Engineer: The target is an XRE family transcriptional regulator from Streptomyces.

Target sequence: MTNHTEFAAWVEKTAVKAGFDVDIPRSGAIGVLGAEIGTTYSTVVRVLAGERVPAYRFWPAWSEALKVPMESFRLEARKALLGEGRS

Starting nanobody, numbered sequentially: QVQLQESGGGLVQPGGSLRLSCAASGSFVRILDKGWYRQTPGNQRELVATITSSGRTKYADSLKGRFTISRENAENTVYLQMNSLKPEDTAIYYCKYDVFTRRGREVDYWGQGTQVTVSS

Here is the predicted structure of the unmutated complex.
């Protein structure tokens, strides 16, 4: 499973709601989000592209930056990793 | 490399409608936004409409709700529905995609353009 499209869309929408304009060209928001999380620019790009689910050790940092409960982030990340709801 | 191909242009009478399409092919990691621009001889290209990867849209004020940008969920395609066309809408219409490449760079790609002519 090389494309986590639903998870990526959720992360993007959630990031925009949290104030990170990661969908706006040249906004710098991807770099700012990465700094908030403590991860690389490249990692954020790949997560938003659906190529990667963040490593488990970073889930608290992602949930904090995205301003969602850890439980919500865990649910979405586990769905992507386990393929639940996929056809 | 990304290649864009516009289609749907042509000649139409005032008050008519056209739907432009732009299909993207090639290699990219993520599309940030897609858009339509137009250009008349002797002038700079001007924004018509954009739609971001999260679905946020922007339109030039001069269109007054006559044009609608949309995209296909299977993606790599963006549309411009143009209604209530006026002679002043006559222009070459270009699509533009803003993408991240596999090398991690943000790059703009432009289509070759499609002619729209609104004339009685």
């Amino acid at each position: 499973m090389t494309n986590h499209t639903e998870f990526a869309a959720w992360v993007e929408k959630t990031a925009v709601k949290a104030g990170f304009d990661v969908d706006i060209p040249r906004s710098g928001a991807i770099g700012v989000l990465g700094a908030e999380i403590g991860t690389t620019y490249s990692t954020v790009v790949r997560v938003l592209a659906g190529e990667r689910v963040p490593a488990y050790r970073f889930w608290p940092a992602w949930s904090e930056a995205l301003k969602v409960p850890m439980e919500s982030f865990r649910l979405e990340a586990r769905k992507a990793l386990l393929g639940e709801g996929r056809s | 490399q990304v290649q864009l191909q516009e289609s749907g242009g042509g000649l139409v009478q005032p008050g008519g409608s056209l739907r432009l399409s732009c299909a993207a092919s090639g290699s990219f990691v993520r599309i940030l936004d897609k858009g339509w621009y137009r250009q008349t001889p002797g002038n700079q290209r001007e924004l018509v409409a954009t739609i971001t990867s999260s679905g946020r849209t922007k339109y030039a004020d001069s269109l007054k709700g006559r044009f609608t940008i949309s995209r296909e969920n299977a993606e790599n395609t963006v549309y411009l529905q143009m209604n209530s066309l006026k002679p002043e809408d006559t222009a070459i219409y270009y699509c533009k995609y803003d993408v991240f490449t596999r090398r991690g760079r943000e790059v703009d790609y432009w289509g070759q353009g499609t002619q729209v002519t609104v004339s009685s």

Analyst: All structures and binding effects discussed here are computed, not measured.

Engineer: What does L32K/R56S/E106I do to the starting design?

Analyst: It is predicted to be severely damaging. Originally, binder Leu32 rests on target Pro25, binder Arg56 forms salt bridges with target Asp21 and Asp23, and binder Glu106 hydrogen-bonds to target Arg26. The new design has no reliable pose, and no single change can be blamed.

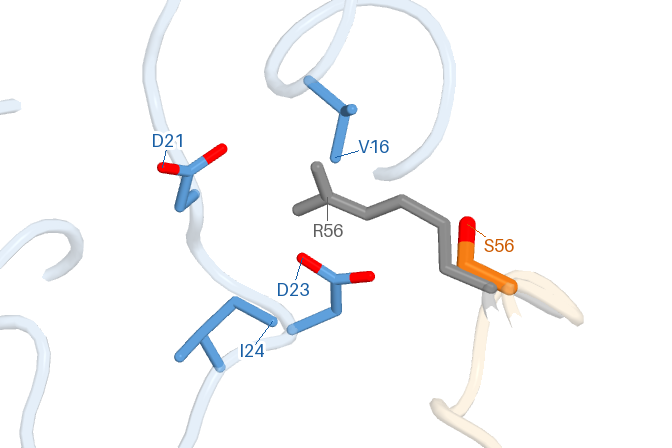
R56S, overlaid on the earlier pose, with the old side chain gray, the new one orange, and target residues including Asp21 and Asp23 blue. Only one of the repeated predictions is pictured each time, with dashes for its possible hydrogen bonds; a bond that most other predictions lack is treated as absent in the text.

Engineer: What about D33K, in CDR1?

Analyst: That design is less likely to bind, by the model. Both side chains lie against target Pro25, so contacts don't explain it, though the charge reversal may.

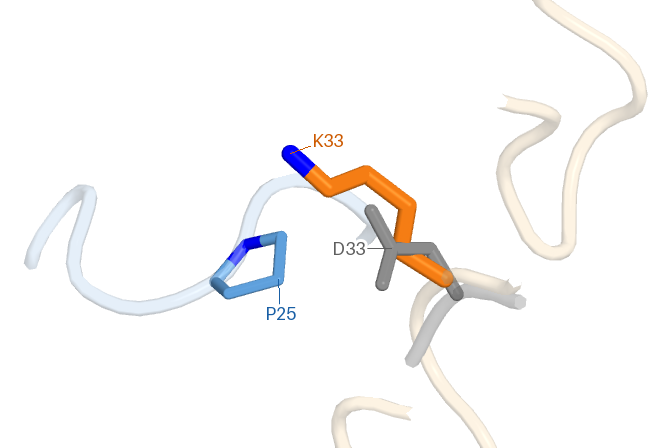
D33K beside target Pro25.

Engineer: And L32F, next door?

Analyst: It is predicted to be strongly advantageous, and becomes the reference for further changes. The ring keeps target Pro25 and reaches target Ile30, plausibly filling a hydrophobic patch more fully. Other contacts shift too, including a new salt bridge from binder Asp98 to target Arg26.

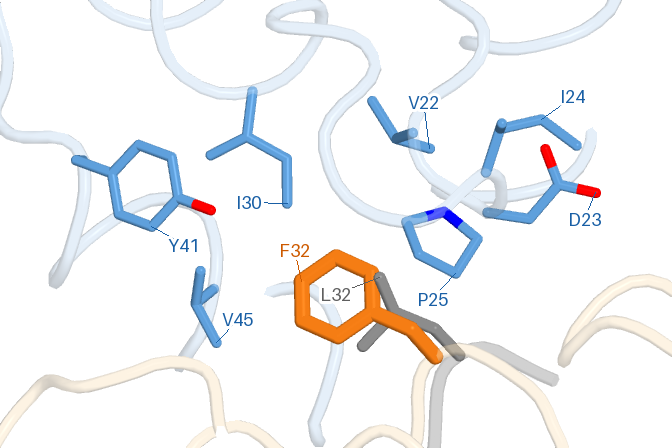
L32F near target Pro25 and Ile30.

Engineer: With Phe32 in place, how does R56N fare?

Analyst: By the model, it is far less likely to bind. No dependable pose emerges. Short, neutral asparagine presumably cannot replace this CDR2 arginine's salt bridges to target Asp21 and Asp23.

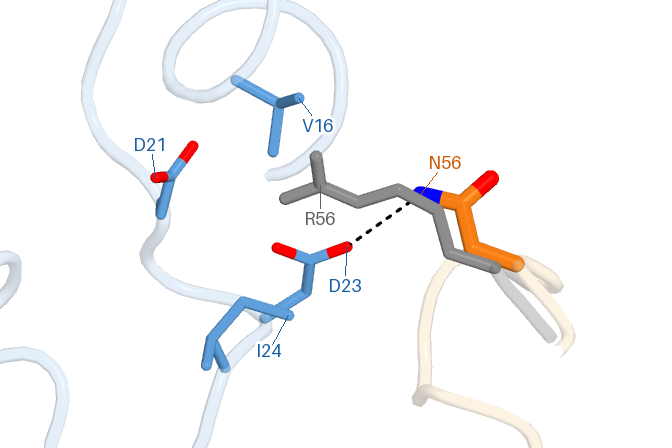
R56N near target Asp21, Asp23 and Ile24.

Engineer: What happens with V29I, in CDR1?

Analyst: It is predicted to be tolerated, with no real gain, so the reference keeps Val29. Either side chain leans on target Arg46, and the extra carbon finds no new partner.

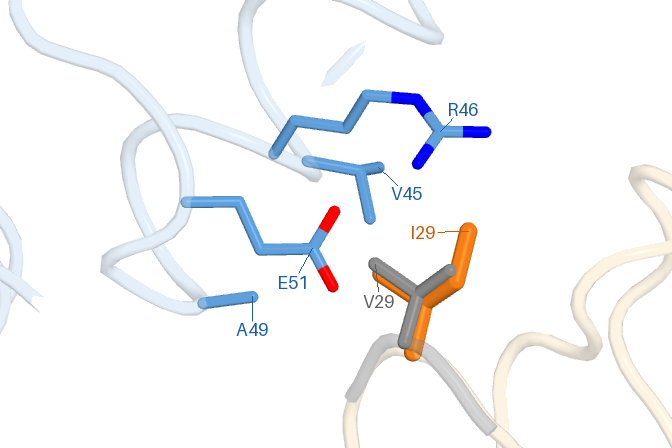
V29I near target Val45 and Arg46.

Engineer: How about T52K, in CDR2?

Analyst: That is predicted to be highly damaging. Binder Thr52 hydrogen-bonds to target Asp23, whereas lysine only lies against Asp23 and Ile24, forming no salt bridge. Binder Asp108 also loses its bridge to target Arg26. A well-placed hydroxyl seems worth more here than an opposite charge.

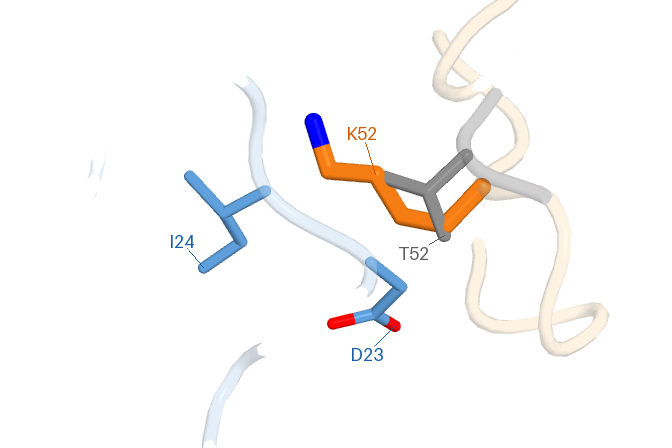
T52K beside target Asp23 and Ile24.

Engineer: And its neighbour, with S53N?

Analyst: The model makes this design much less likely to bind. Serine and asparagine both hydrogen-bond to target Glu12, so the contacts leave the drop unexplained.

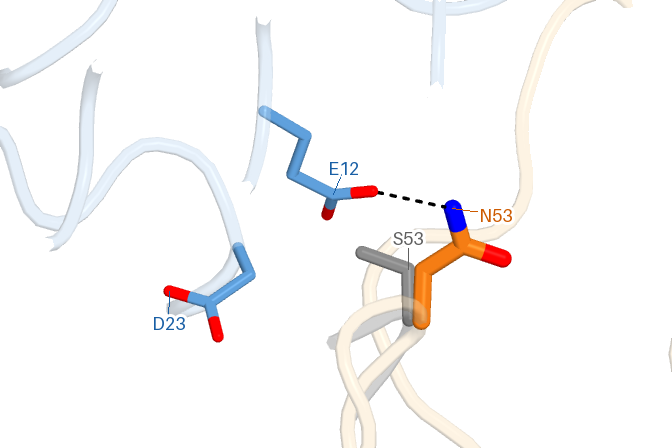
S53N near target Glu12 and Asp23.

Engineer: What comes of F32Y/S53I/R56Q?

Analyst: The combination is predicted to be very damaging. It yields no trustworthy pose. Chemically, isoleucine lacks the hydroxyl that binder Ser53 offers target Glu12, glutamine lacks arginine's charge, and tyrosine adds polarity near target Pro25 and Ile30. Any of these could contribute.

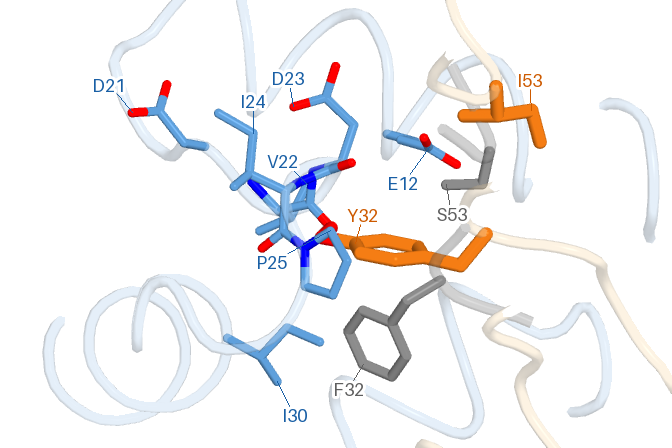
F32Y/S53I near target Glu12, Pro25 and Ile30.

Engineer: What does D108N do in CDR3?

Analyst: It leaves the design less likely to bind, by the model. The aspartate's salt bridge to target Arg26 dwindles to a glancing contact with the neutral amide. A new hydrogen bond from binder Glu106 to target Tyr41 apparently doesn't compensate.

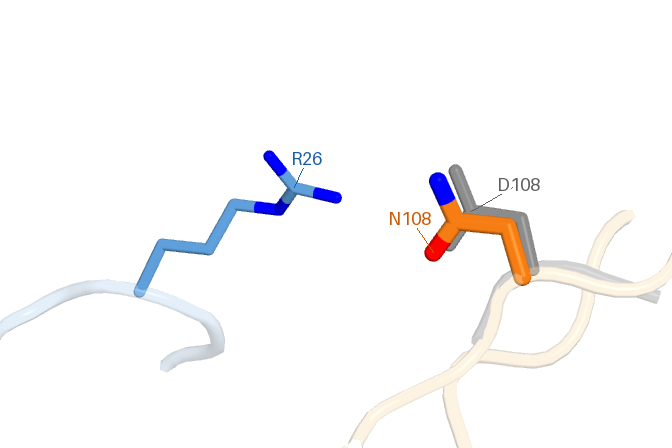
D108N beside target Arg26.

Engineer: Back in CDR1, what about R30F?

Analyst: It is predicted to be damaging. Binder Arg30 forms a salt bridge with target Glu12 and a hydrogen bond to the target's Val22 backbone. Phenylalanine sits against target Leu48 and Ala49 but supplies neither polar link, suggesting that packing alone is insufficient here.

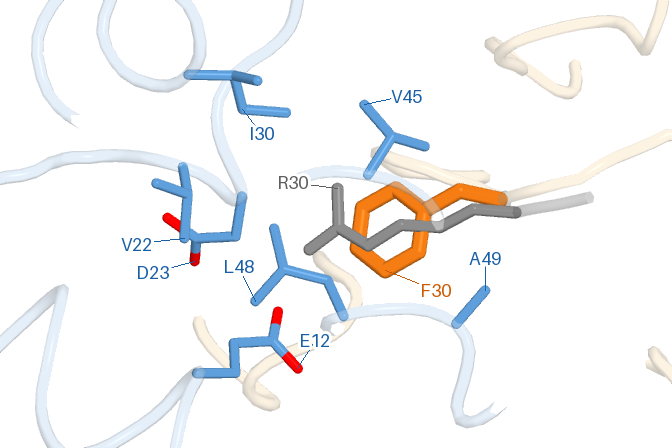
R30F near target Glu12, Val22, Leu48 and Ala49.

Engineer: And D33T?

Analyst: By the model, this design is less likely to bind. The contact with target Pro25 persists, as it does with lysine. Both replacements remove a negative charge, which may be the common cause.

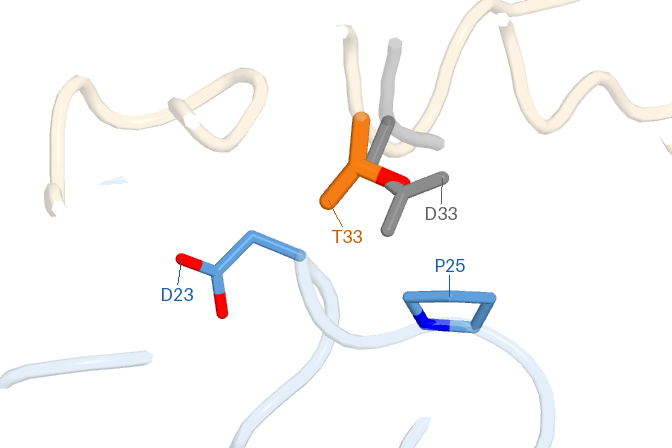
D33T near target Asp23 and Pro25.

Engineer: How does V29Q compare with the reference?

Analyst: The change is predicted to be damaging. Glutamine trades valine's contact with target Arg46 for one with target Val45 and a hydrogen bond to target Glu51, while binder Arg30 loses touch with Val45. Perhaps the new bond doesn't repay the cost of stripping water from an amide.

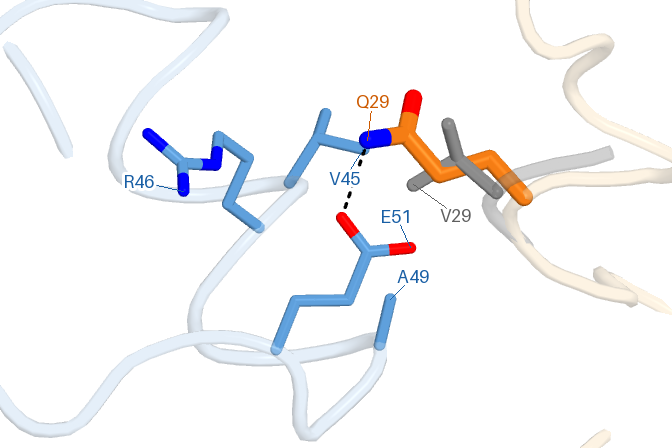
V29Q near target Val45, Arg46 and Glu51.

Engineer: What about F32I/K34R/G104V, spanning CDR1 and CDR3?

Analyst: This design is more likely to bind, by the model, and becomes the reference. Where binder Gly104 has no steady contact, valine meets Tyr41, Ser42 and Val45 on a target helix. Binder Ile32 gives up target Ile30 and lies along the target loop at Asp23, Ile24 and Pro25. Neither residue at binder position 34 holds a target contact, and binder Asp108 loses its salt bridge. The added packing could explain the gain, but no change is isolated.

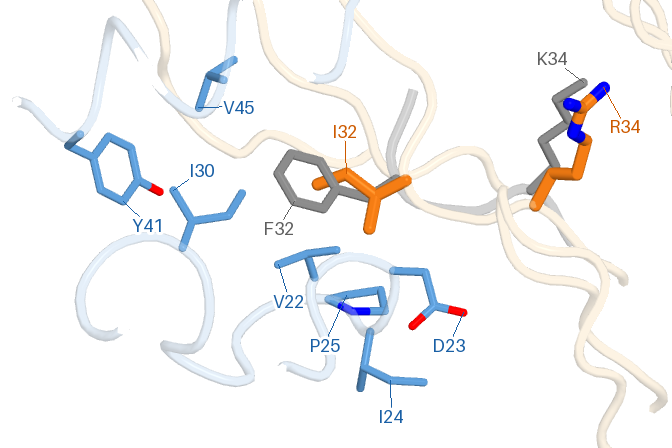
F32I/K34R, with target Asp23, Ile24, Pro25 and Ile30.

Engineer: What does V29I do on this background?

Analyst: Here it is predicted to be advantageous, and it joins the reference. Binder Val29 now only grazes the target, while the longer isoleucine reaches target Ala49 and Glu51. The same change is neutral in the Phe32 design, so its value appears to depend on its surroundings.

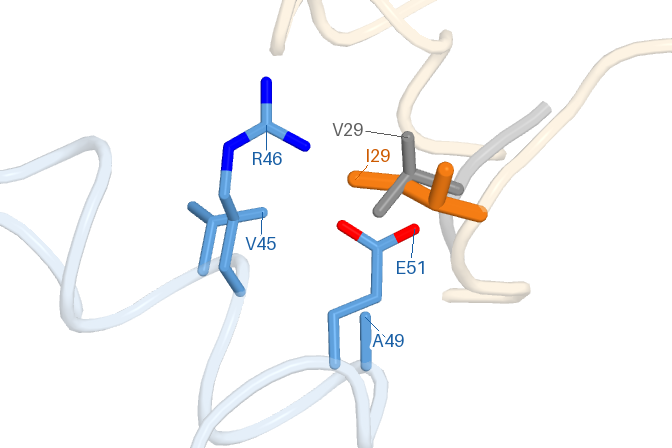
V29I near target Ala49 and Glu51.

Engineer: And F100M/V104W/E106W, all in CDR3?

Analyst: That design is far less likely to bind, by the model. Binder Phe100 touches target Ile30, Tyr41 and Val45, but methionine keeps only Tyr41. Binder Trp104 swaps target Tyr41 for Arg46, and binder Trp106 lacks glutamate's salt bridge and hydrogen bond to target Arg26. Binder Ile29 loses its packing too, so the added bulk may unsettle the wider fit.

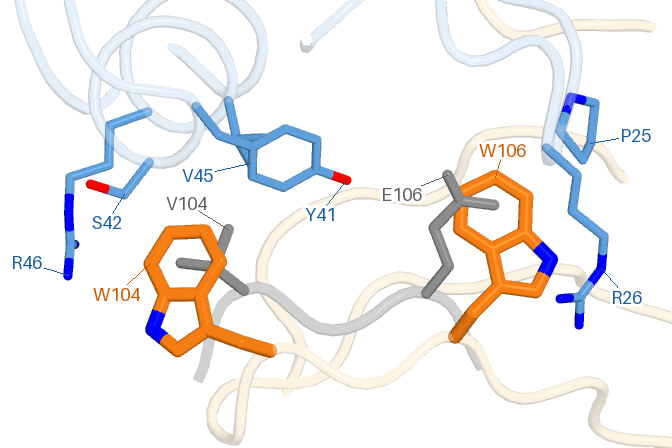
V104W/E106W near target Arg26, Ser42, Val45 and Arg46.

Engineer: How does S53R/D98Y/F100M fare?

Analyst: It is predicted to be severely damaging. In the reference, these positions respectively meet target Glu12, Pro25 and the patch around Tyr41. The new design has no credible pose, so the cause stays unresolved.

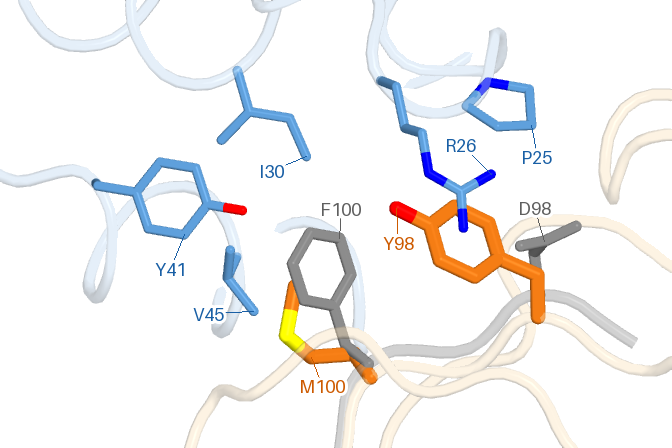
D98Y/F100M near target Pro25, Ile30 and Tyr41.

Engineer: What about D33E?

Analyst: It is predicted to be tolerated, about level with the reference, which keeps Asp33. Glutamate still touches target Pro25, although binder Ile32 loses target Ile24. Set beside lysine and threonine, this supports a preference for negative charge.

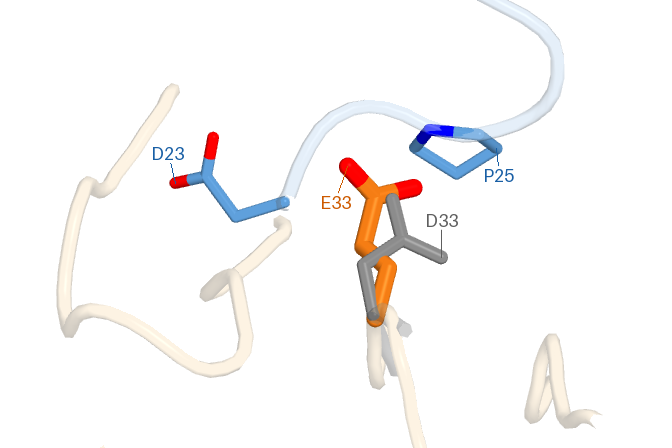
D33E near target Asp23 and Pro25.

Engineer: Which design is best overall?

Analyst: The one carrying V29I/L32I/K34R/G104V, which by the model is far more likely to bind than the start and has a confidently predicted interface.

Final sequence: QVQLQESGGGLVQPGGSLRLSCAASGSFIRIIDRGWYRQTPGNQRELVATITSSGRTKYADSLKGRFTISRENAENTVYLQMNSLKPEDTAIYYCKYDVFTRRVREVDYWGQGTQVTVSS

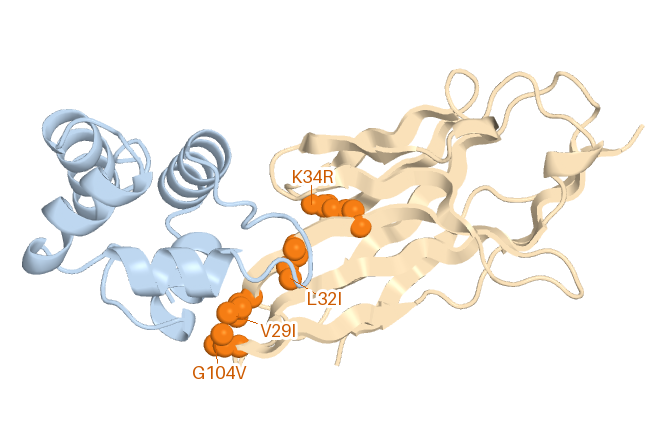
The final complex, with the target pale blue, the binder pale orange and the side chains that differ from the start as orange spheres.

Engineer: What does this target want from a binder?

Analyst: The predictions favor specific polar partners for the target's acidic Glu12, Asp21 and Asp23: arginines at binder positions 30 and 56, and small hydroxyl residues at 52 and 53, alongside Ser54. They also favor an acid at binder position 33, and retain binder Glu106 against target Arg26. Binder Asp108 appears useful where it reaches that arginine.

For packing, they favor hydrophobic binder residues: phenylalanine or isoleucine at 32 against target Pro25, Ile29 where it can reach target Ala49, and Phe100 and Val104 against target Tyr41 and Val45, though neither of those last two is varied alone. They argue against removing the arginines' charge, enlarging Thr52 or Ser53, putting glutamine at 29, or loading CDR3 with several bulky replacements at once.